User: What surface of the target does this minibinder cover? The target is a BFN domain-containing protein from Spirochaetales.

Target sequence: MMKQHKQAHIIAILYDETQDRPFVLLQVDEISSYISIPIDAFEASSLIMTSESLVTPHPMIHDALAQFLNKHAFKARYVELWGSPLSGYFGCFRYRRLFFQYHLALGPADCLILALRLHLPIYIDISMVSTAQKSIPLHLSNDSGNVQILYLDAHQQFQTFF

Starting binder: SEEEERELRELFADPEFGKTLFFFFLLLQRLANSDLSEEEKREAFERFLRKHGLLDPDDPAVRFFREMFEKFLSNPEEFARFFRRR

Backbone model:
Amino acid sequence: MMKQHKQAHIIAILYDETQDRPFVLLQVDEISSYISIPIDAFEASSLIMTSESLVTPHPMIHDALAQFLNKHAFKARYVELWGSPLSGYFGCFRYRRLFFQYHLALGPADCLILALRLHLPIYIDISMVSTAQKSIPLHLSNDSGNVQILYLDAHQQFQTFF
Amino acid sequence: SEEEERELRELFADPEFGKTLFFFFLLLQRLANSDLSEEEKREAFERFLRKHGLLDPDDPAVRFFREMFEKFLSNPEEFARFFRRR
Repeated sequence: MMKQHKQAHIIAILYDETQDRPFVLLQVDEISSYISIPIDAFEASSLIMTSESLVTPHPMIHDALAQFLNKHAFKARYVELWGSPLSGYFGCFRYRRLFFQYHLALGPADCLILALRLHLPIYIDISMVSTAQKSIPLHLSNDSGNVQILYLDAHQQFQTFF
Repeated sequence: SEEEERELRELFADPEFGKTLFFFFLLLQRLANSDLSEEEKREAFERFLRKHGLLDPDDPAVRFFREMFEKFLSNPEEFARFFRRR
């Protein structure tokens, strides 16, 4: 475990109409603070589908990775995210086999999709935690009322949706 | 059927479909949280189709969105639990 990290959870997808831009909203554990990470609409739909049913007609690369890991006796451990609004955001997927540790650099959305699919902890480095906000952003520019929030509830599944 | 499965796989492989699907989920969330009548919800769905250029009733994307929208209307409680504002 990296010493300068906190755990977070995905709670929603935000859509800012003025920027025409979706964001994934994370809540930092043990504090009432939030981080929004910009994503594209395709990534947003992938996150929503993963959280709702996990079965798509076309296999996602995340499914293939999970099957590869299982077939070769690798164990998924966790994902790490870092970065800032200024630098951009980055991610890493950590896994192991016996006593050996491995990692795979991935974009933040792919890390989050993996974390949802494989039920992995999401760790955020301390510099990214320092960017967290105390309230959910209702506008990501100076325009009020232009942010839609789609809350994700991993306990409710639309098994017949696909 | 095998033809339907192939059609869905090709649809989901298209990045433009994936983008439109996100906006469809936003539509469903808005309708689930609204006081709109079923007729008004159907009107909003038809506007969504026009907005995204989904005009051909034989288009697999149109058929998919219509099927999913009818499921939403028949069991809105299931969708509302996933999309309600907290």

Reply: It covers a largely hydrophobic patch. The binder's second helix lies across target Tyr15 and the helix bearing Ala41 to Met49. Its first helix meets the target's Pro57 loop, and its fifth reaches target Phe158 and Phe161. Every structure and outcome here is computed, and none is measured.

User: Would you expect phenylalanine in place of Leu8, leucine in place of Phe22 and serine in place of Phe82 to help the binder engage?

Reply: No, they should hinder it greatly, and no reliable pose emerges. Binder Phe22 normally nestles among target Ile13, Tyr15, Pro22 and Ala41 to Ile48. Leucine may underfill that hollow, though the other changes could share the blame.

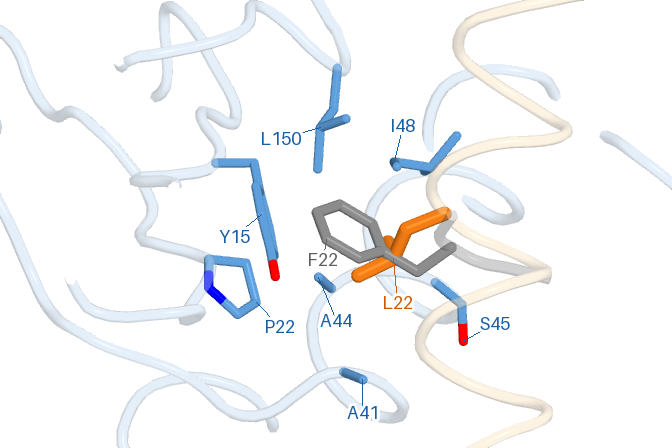
Leucine (orange) in place of binder Phe22 (gray), with target residues including Tyr15, Ala41 and Ile48 in blue. In every panel, a dashed line is a polar contact in that particular model; the text follows the consensus of the predictions, so the two can differ.

User: What do arginine in place of Pro15 and methionine in place of Gly18 do to the complex?

Reply: They are predicted to strengthen it, making this mutant the incumbent. Proline only grazed target Phe42, whereas arginine rests against it and forms a salt bridge with target Asp40. Methionine also covers Phe42 and keeps the backbone hydrogen bond to target Ser45. The pose shifts, and either change could be responsible.

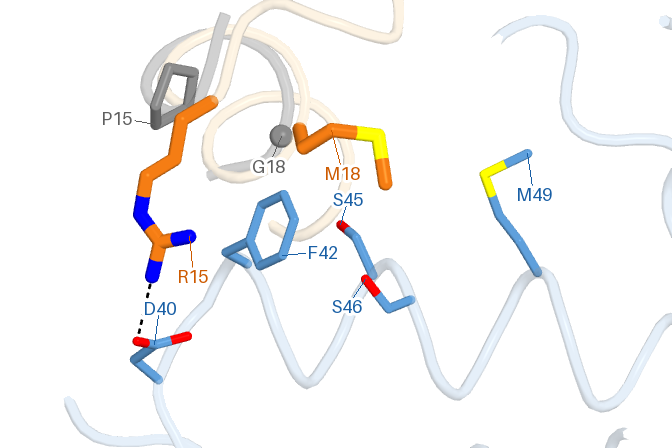
Arginine and methionine in place of binder Pro15 and Gly18, near target Asp40, Phe42 and Ser45.

User: Do phenylalanine in place of Leu21 and lysine in place of Arg84 impair binding?

Reply: Yes, predicted binding is impaired. The new ring settles against target Met49, while lysine loses arginine's faint contact with target Tyr151. These small differences don't explain the decline.

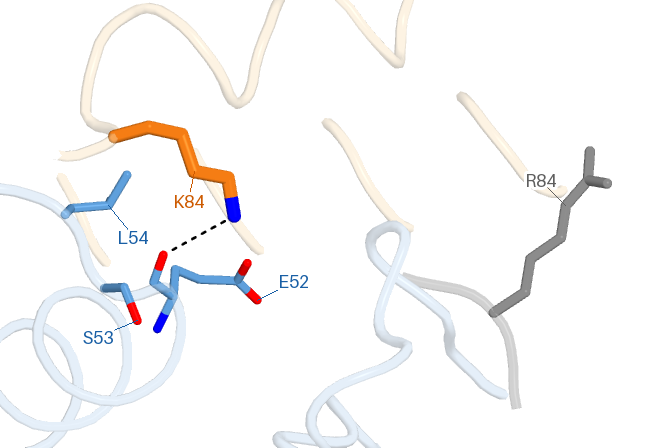
Lysine in place of binder Arg84 near target Glu52 and Leu54, with the old binder overlaid on the new pose.

User: What happens to binding with isoleucine in place of Leu28 and asparagine in place of Gln29?

Reply: It is expected to rise, and this becomes the incumbent. Isoleucine reaches target Phe161, where leucine had no lasting contact. Asparagine gives up a hydrogen bond to the backbone of target Ile149 but touches target Leu150 and Thr160. The pose shifts, bringing binder Phe83 onto target Met49 and Leu54, so the gain may reflect better seating overall.

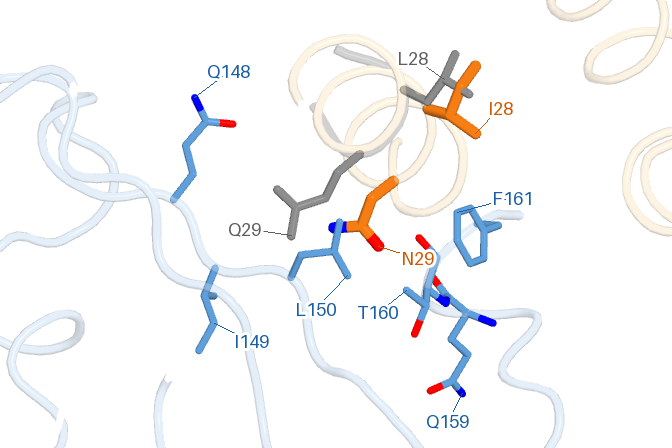
Isoleucine and asparagine in place of binder Leu28 and Gln29, near target Leu150, Thr160 and Phe161.

User: Are methionine in place of Arg15 and tyrosine in place of Leu21 bad news for binding?

Reply: Yes, very bad news in the prediction. Tyrosine gains a hydrogen bond to target Glu52, but methionine cannot pair with target Asp40 and only brushes target Phe42. The lost salt bridge is a plausible cause, though the pose also moves.

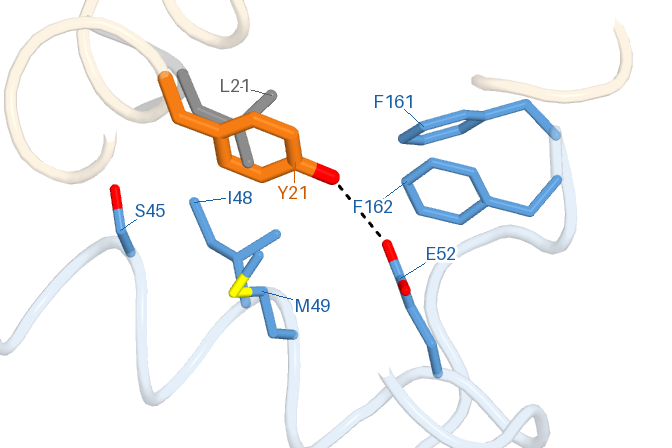
Tyrosine in place of binder Leu21, near target Met49 and Glu52.

User: Do glutamate in place of Arg9 and tryptophan in place of Phe83 weaken or strengthen binding?

Reply: Neither; predicted binding is about steady, and the incumbent stays. Glutamate leans on target Pro57 as arginine did. Tryptophan keeps the contacts with target Met49 and Leu54 and adds a backbone hydrogen bond with target Val55, without a net benefit.

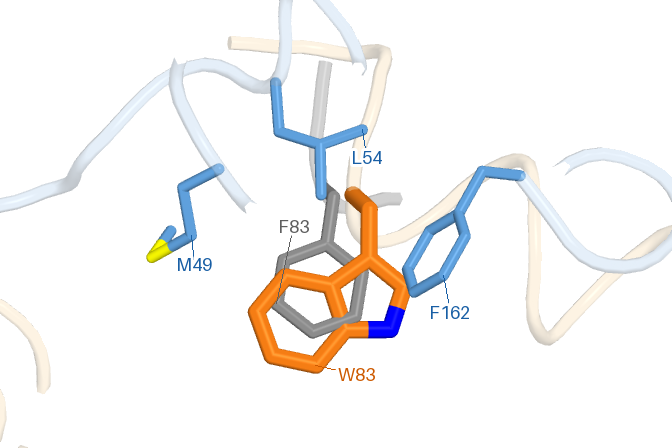
Tryptophan in place of binder Phe83, near target Met49, Leu54 and Phe162.

User: Should serine in place of Ala13 and valine in place of Phe25 help engagement?

Reply: No, modelled engagement seems unaffected, so neither is kept. Serine meets target His58 as alanine did. Valine trades target Ile48 and Met49 for Leu150, which suggests that a smaller hydrophobic side chain is tolerated here.

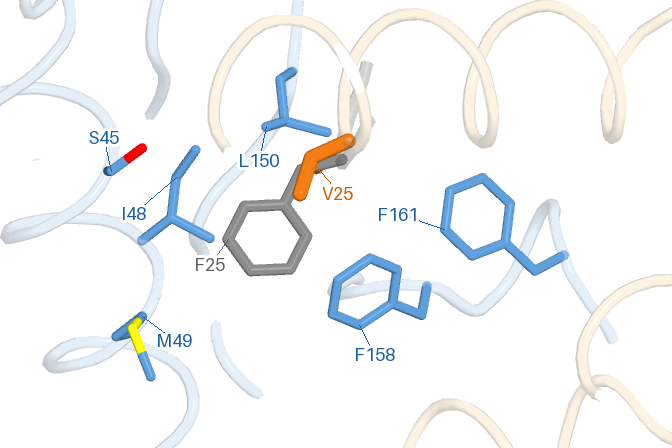
Valine in place of binder Phe25, near target Ile48, Met49 and Leu150.

User: What do tyrosine in place of Phe12 and glutamate in place of Phe23 do to the complex's strength?

Reply: They weaken it sharply in the model, and the binder sits differently. Binder Phe12 lay against target Met49, Thr56 and Pro57, and binder Phe23 against target Tyr15. Neither replacement holds a contact, perhaps because a hydroxyl or a charge is costly to bury there.

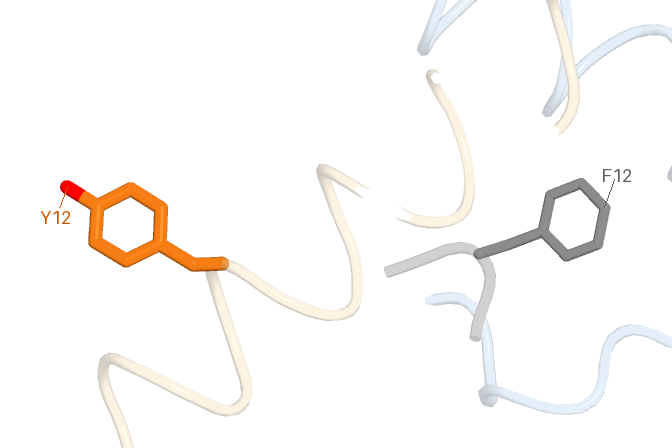
Tyrosine in place of binder Phe12, with the old binder overlaid on the new pose.

User: Do valine in place of Thr20, glycine in place of Phe69 and tryptophan in place of Phe83 impair binding?

Reply: No, they improve predicted binding, giving a new incumbent. Tryptophan again touches target Met49, Leu54 and Val55, and now Phe162 too. Binder Phe25, Phe72 and Arg84 gain contacts with the target's terminal phenylalanines. Positions 20 and 69 have no lasting target contact before or after, yet may matter indirectly, since tryptophan brought no gain alongside Glu9.

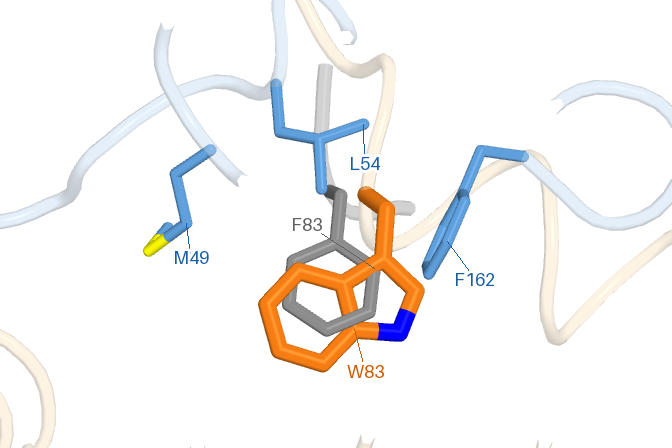
Tryptophan in place of binder Phe83, beside target Met49, Leu54 and Phe162.

User: What happens to binding with tryptophan in place of Phe72 and valine in place of Ala80?

Reply: It likely goes down. Tryptophan swaps packing against target Phe161 for a hydrogen bond to its backbone. Valine still touches target Phe162, but binder Trp83 and Arg84 no longer lie against it, so the added bulk may disturb this corner.

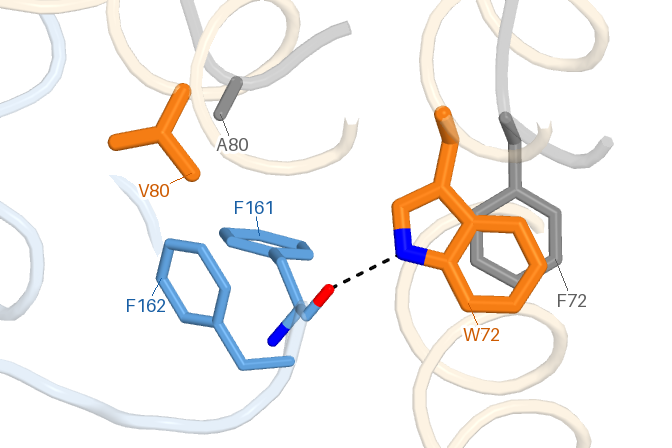
Tryptophan and valine in place of binder Phe72 and Ala80, near target Phe161 and Phe162.

User: Are glutamine in place of Phe23, lysine in place of Ala32 and phenylalanine in place of Trp83 bad news?

Reply: Yes, predicted binding falls steeply. Glutamine only skims target Tyr15, and lysine exchanges contact with target Phe161 for a hydrogen bond to the backbone of target Thr160. Phenylalanine retains only target Leu54. Hydrophobic contact thins at each site, so no single change can be blamed.

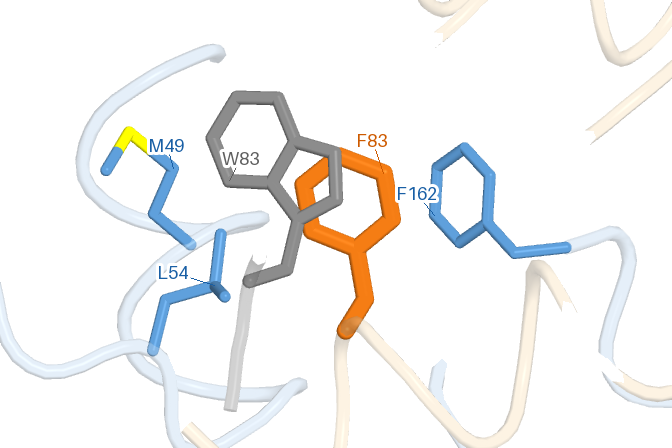
Phenylalanine in place of binder Trp83, near target Met49, Leu54 and Phe162.

User: Do leucine in place of Asn29 and phenylalanine in place of Arg84 weaken or strengthen binding?

Reply: They are predicted to weaken it greatly. The pose shifts, and leucine meets target Ile149 and Phe161 instead of Leu150 and Phe158. Arginine donated hydrogen bonds to the backbone of target Glu52 and Phe162, which a phenyl ring cannot do, and that loss probably contributes.

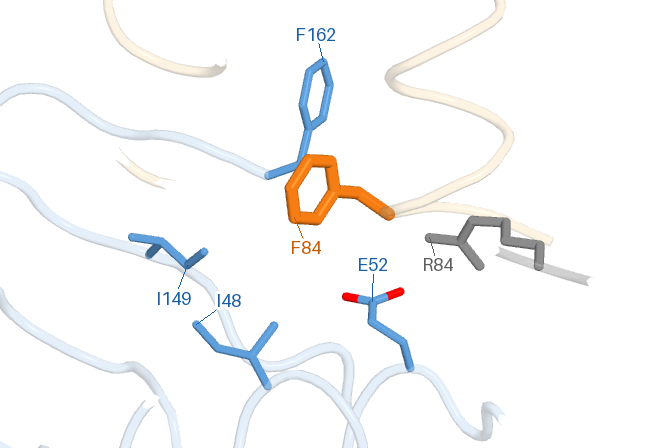
Phenylalanine in place of binder Arg84 near target Glu52 and Phe162, with the old binder overlaid on the new pose.

User: Would you expect lysine in place of Asn29, lysine in place of Arg66 and valine in place of Ala80 to help?

Reply: No, they should hinder engagement. Lys29 leaves target Leu150 and Phe158 for Phe161, and valine loses alanine's contact with target Phe162. Position 66 stays off the interface. Binder Arg84 gains a salt bridge with target Glu52, apparently too little to offset the lost packing.

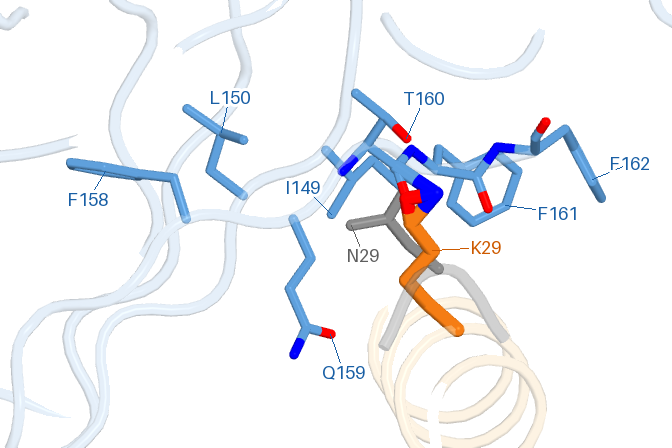
Lysine in place of binder Asn29, near target Leu150, Phe158 and Phe161.

User: What do tyrosine in place of Arg30, leucine in place of Ala32 and threonine in place of Arg84 do to the complex?

Reply: They weaken it markedly in the prediction. Tyrosine picks up target Phe161, while leucine loses alanine's contact with it. Threonine is probably too short to reproduce arginine's hydrogen bonds to the backbone of target Glu52 and Phe162.

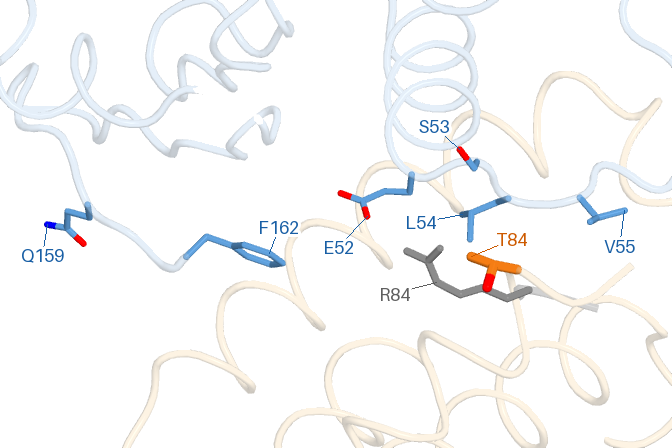
Threonine in place of binder Arg84, near target Glu52, Val55 and Phe162.

User: Do phenylalanine in place of Leu21 and glutamine in place of Arg85 impair binding?

Reply: Yes, modelled binding is badly impaired. Phenylalanine, like leucine, only brushes target Ser45 and Met49, and glutamine loses a faint contact with target Val55. Binder Phe25 and Trp83 both lose Met49, so the ring may unsettle its neighbours, though the cause is uncertain.

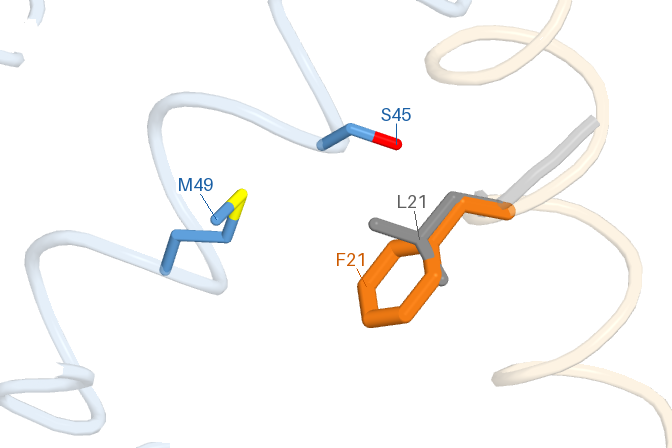
Phenylalanine in place of binder Leu21, near target Ser45 and Met49.

User: Which design comes out best, and what does this target want?

Reply: The best carries Arg15, Met18, Val20, Ile28, Asn29, Gly69 and Trp83. It is predicted to bind far better than the start, with a confidently modelled interface.

Final binder: SEEEERELRELFADREFMKVLFFFFLLINRLANSDLSEEEKREAFERFLRKHGLLDPDDPAVRFFREMGEKFLSNPEEFARFWRRR

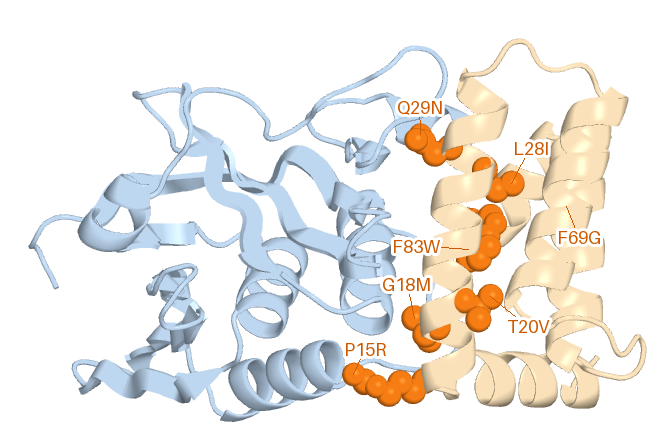
The final complex, with the target pale blue, the binder pale orange and side chains that differ from the start as orange spheres.

The predictions favor a hydrophobic core: binder Phe22 in the hollow beside target Tyr15 and Ile48, binder Phe23 against Tyr15, and binder Phe12 against target Met49 and Pro57. Around it, they favor binder Arg15 paired with target Asp40, Met18 over target Phe42, Trp83 over target Met49 and Leu54, and Arg84 bonding to the target backbone. Compact Asn29, Ala32 and Ala80 suit the target's terminal phenylalanines, while binder positions 9, 13 and 25 seem more tolerant.

They disfavor polar replacements at binder positions 12 and 23, aromatic rings at 21, extra bulk at 29, 32 and 80, and losing arginine at 15 or 84. Each of these lessons is an inference from changes made in combination.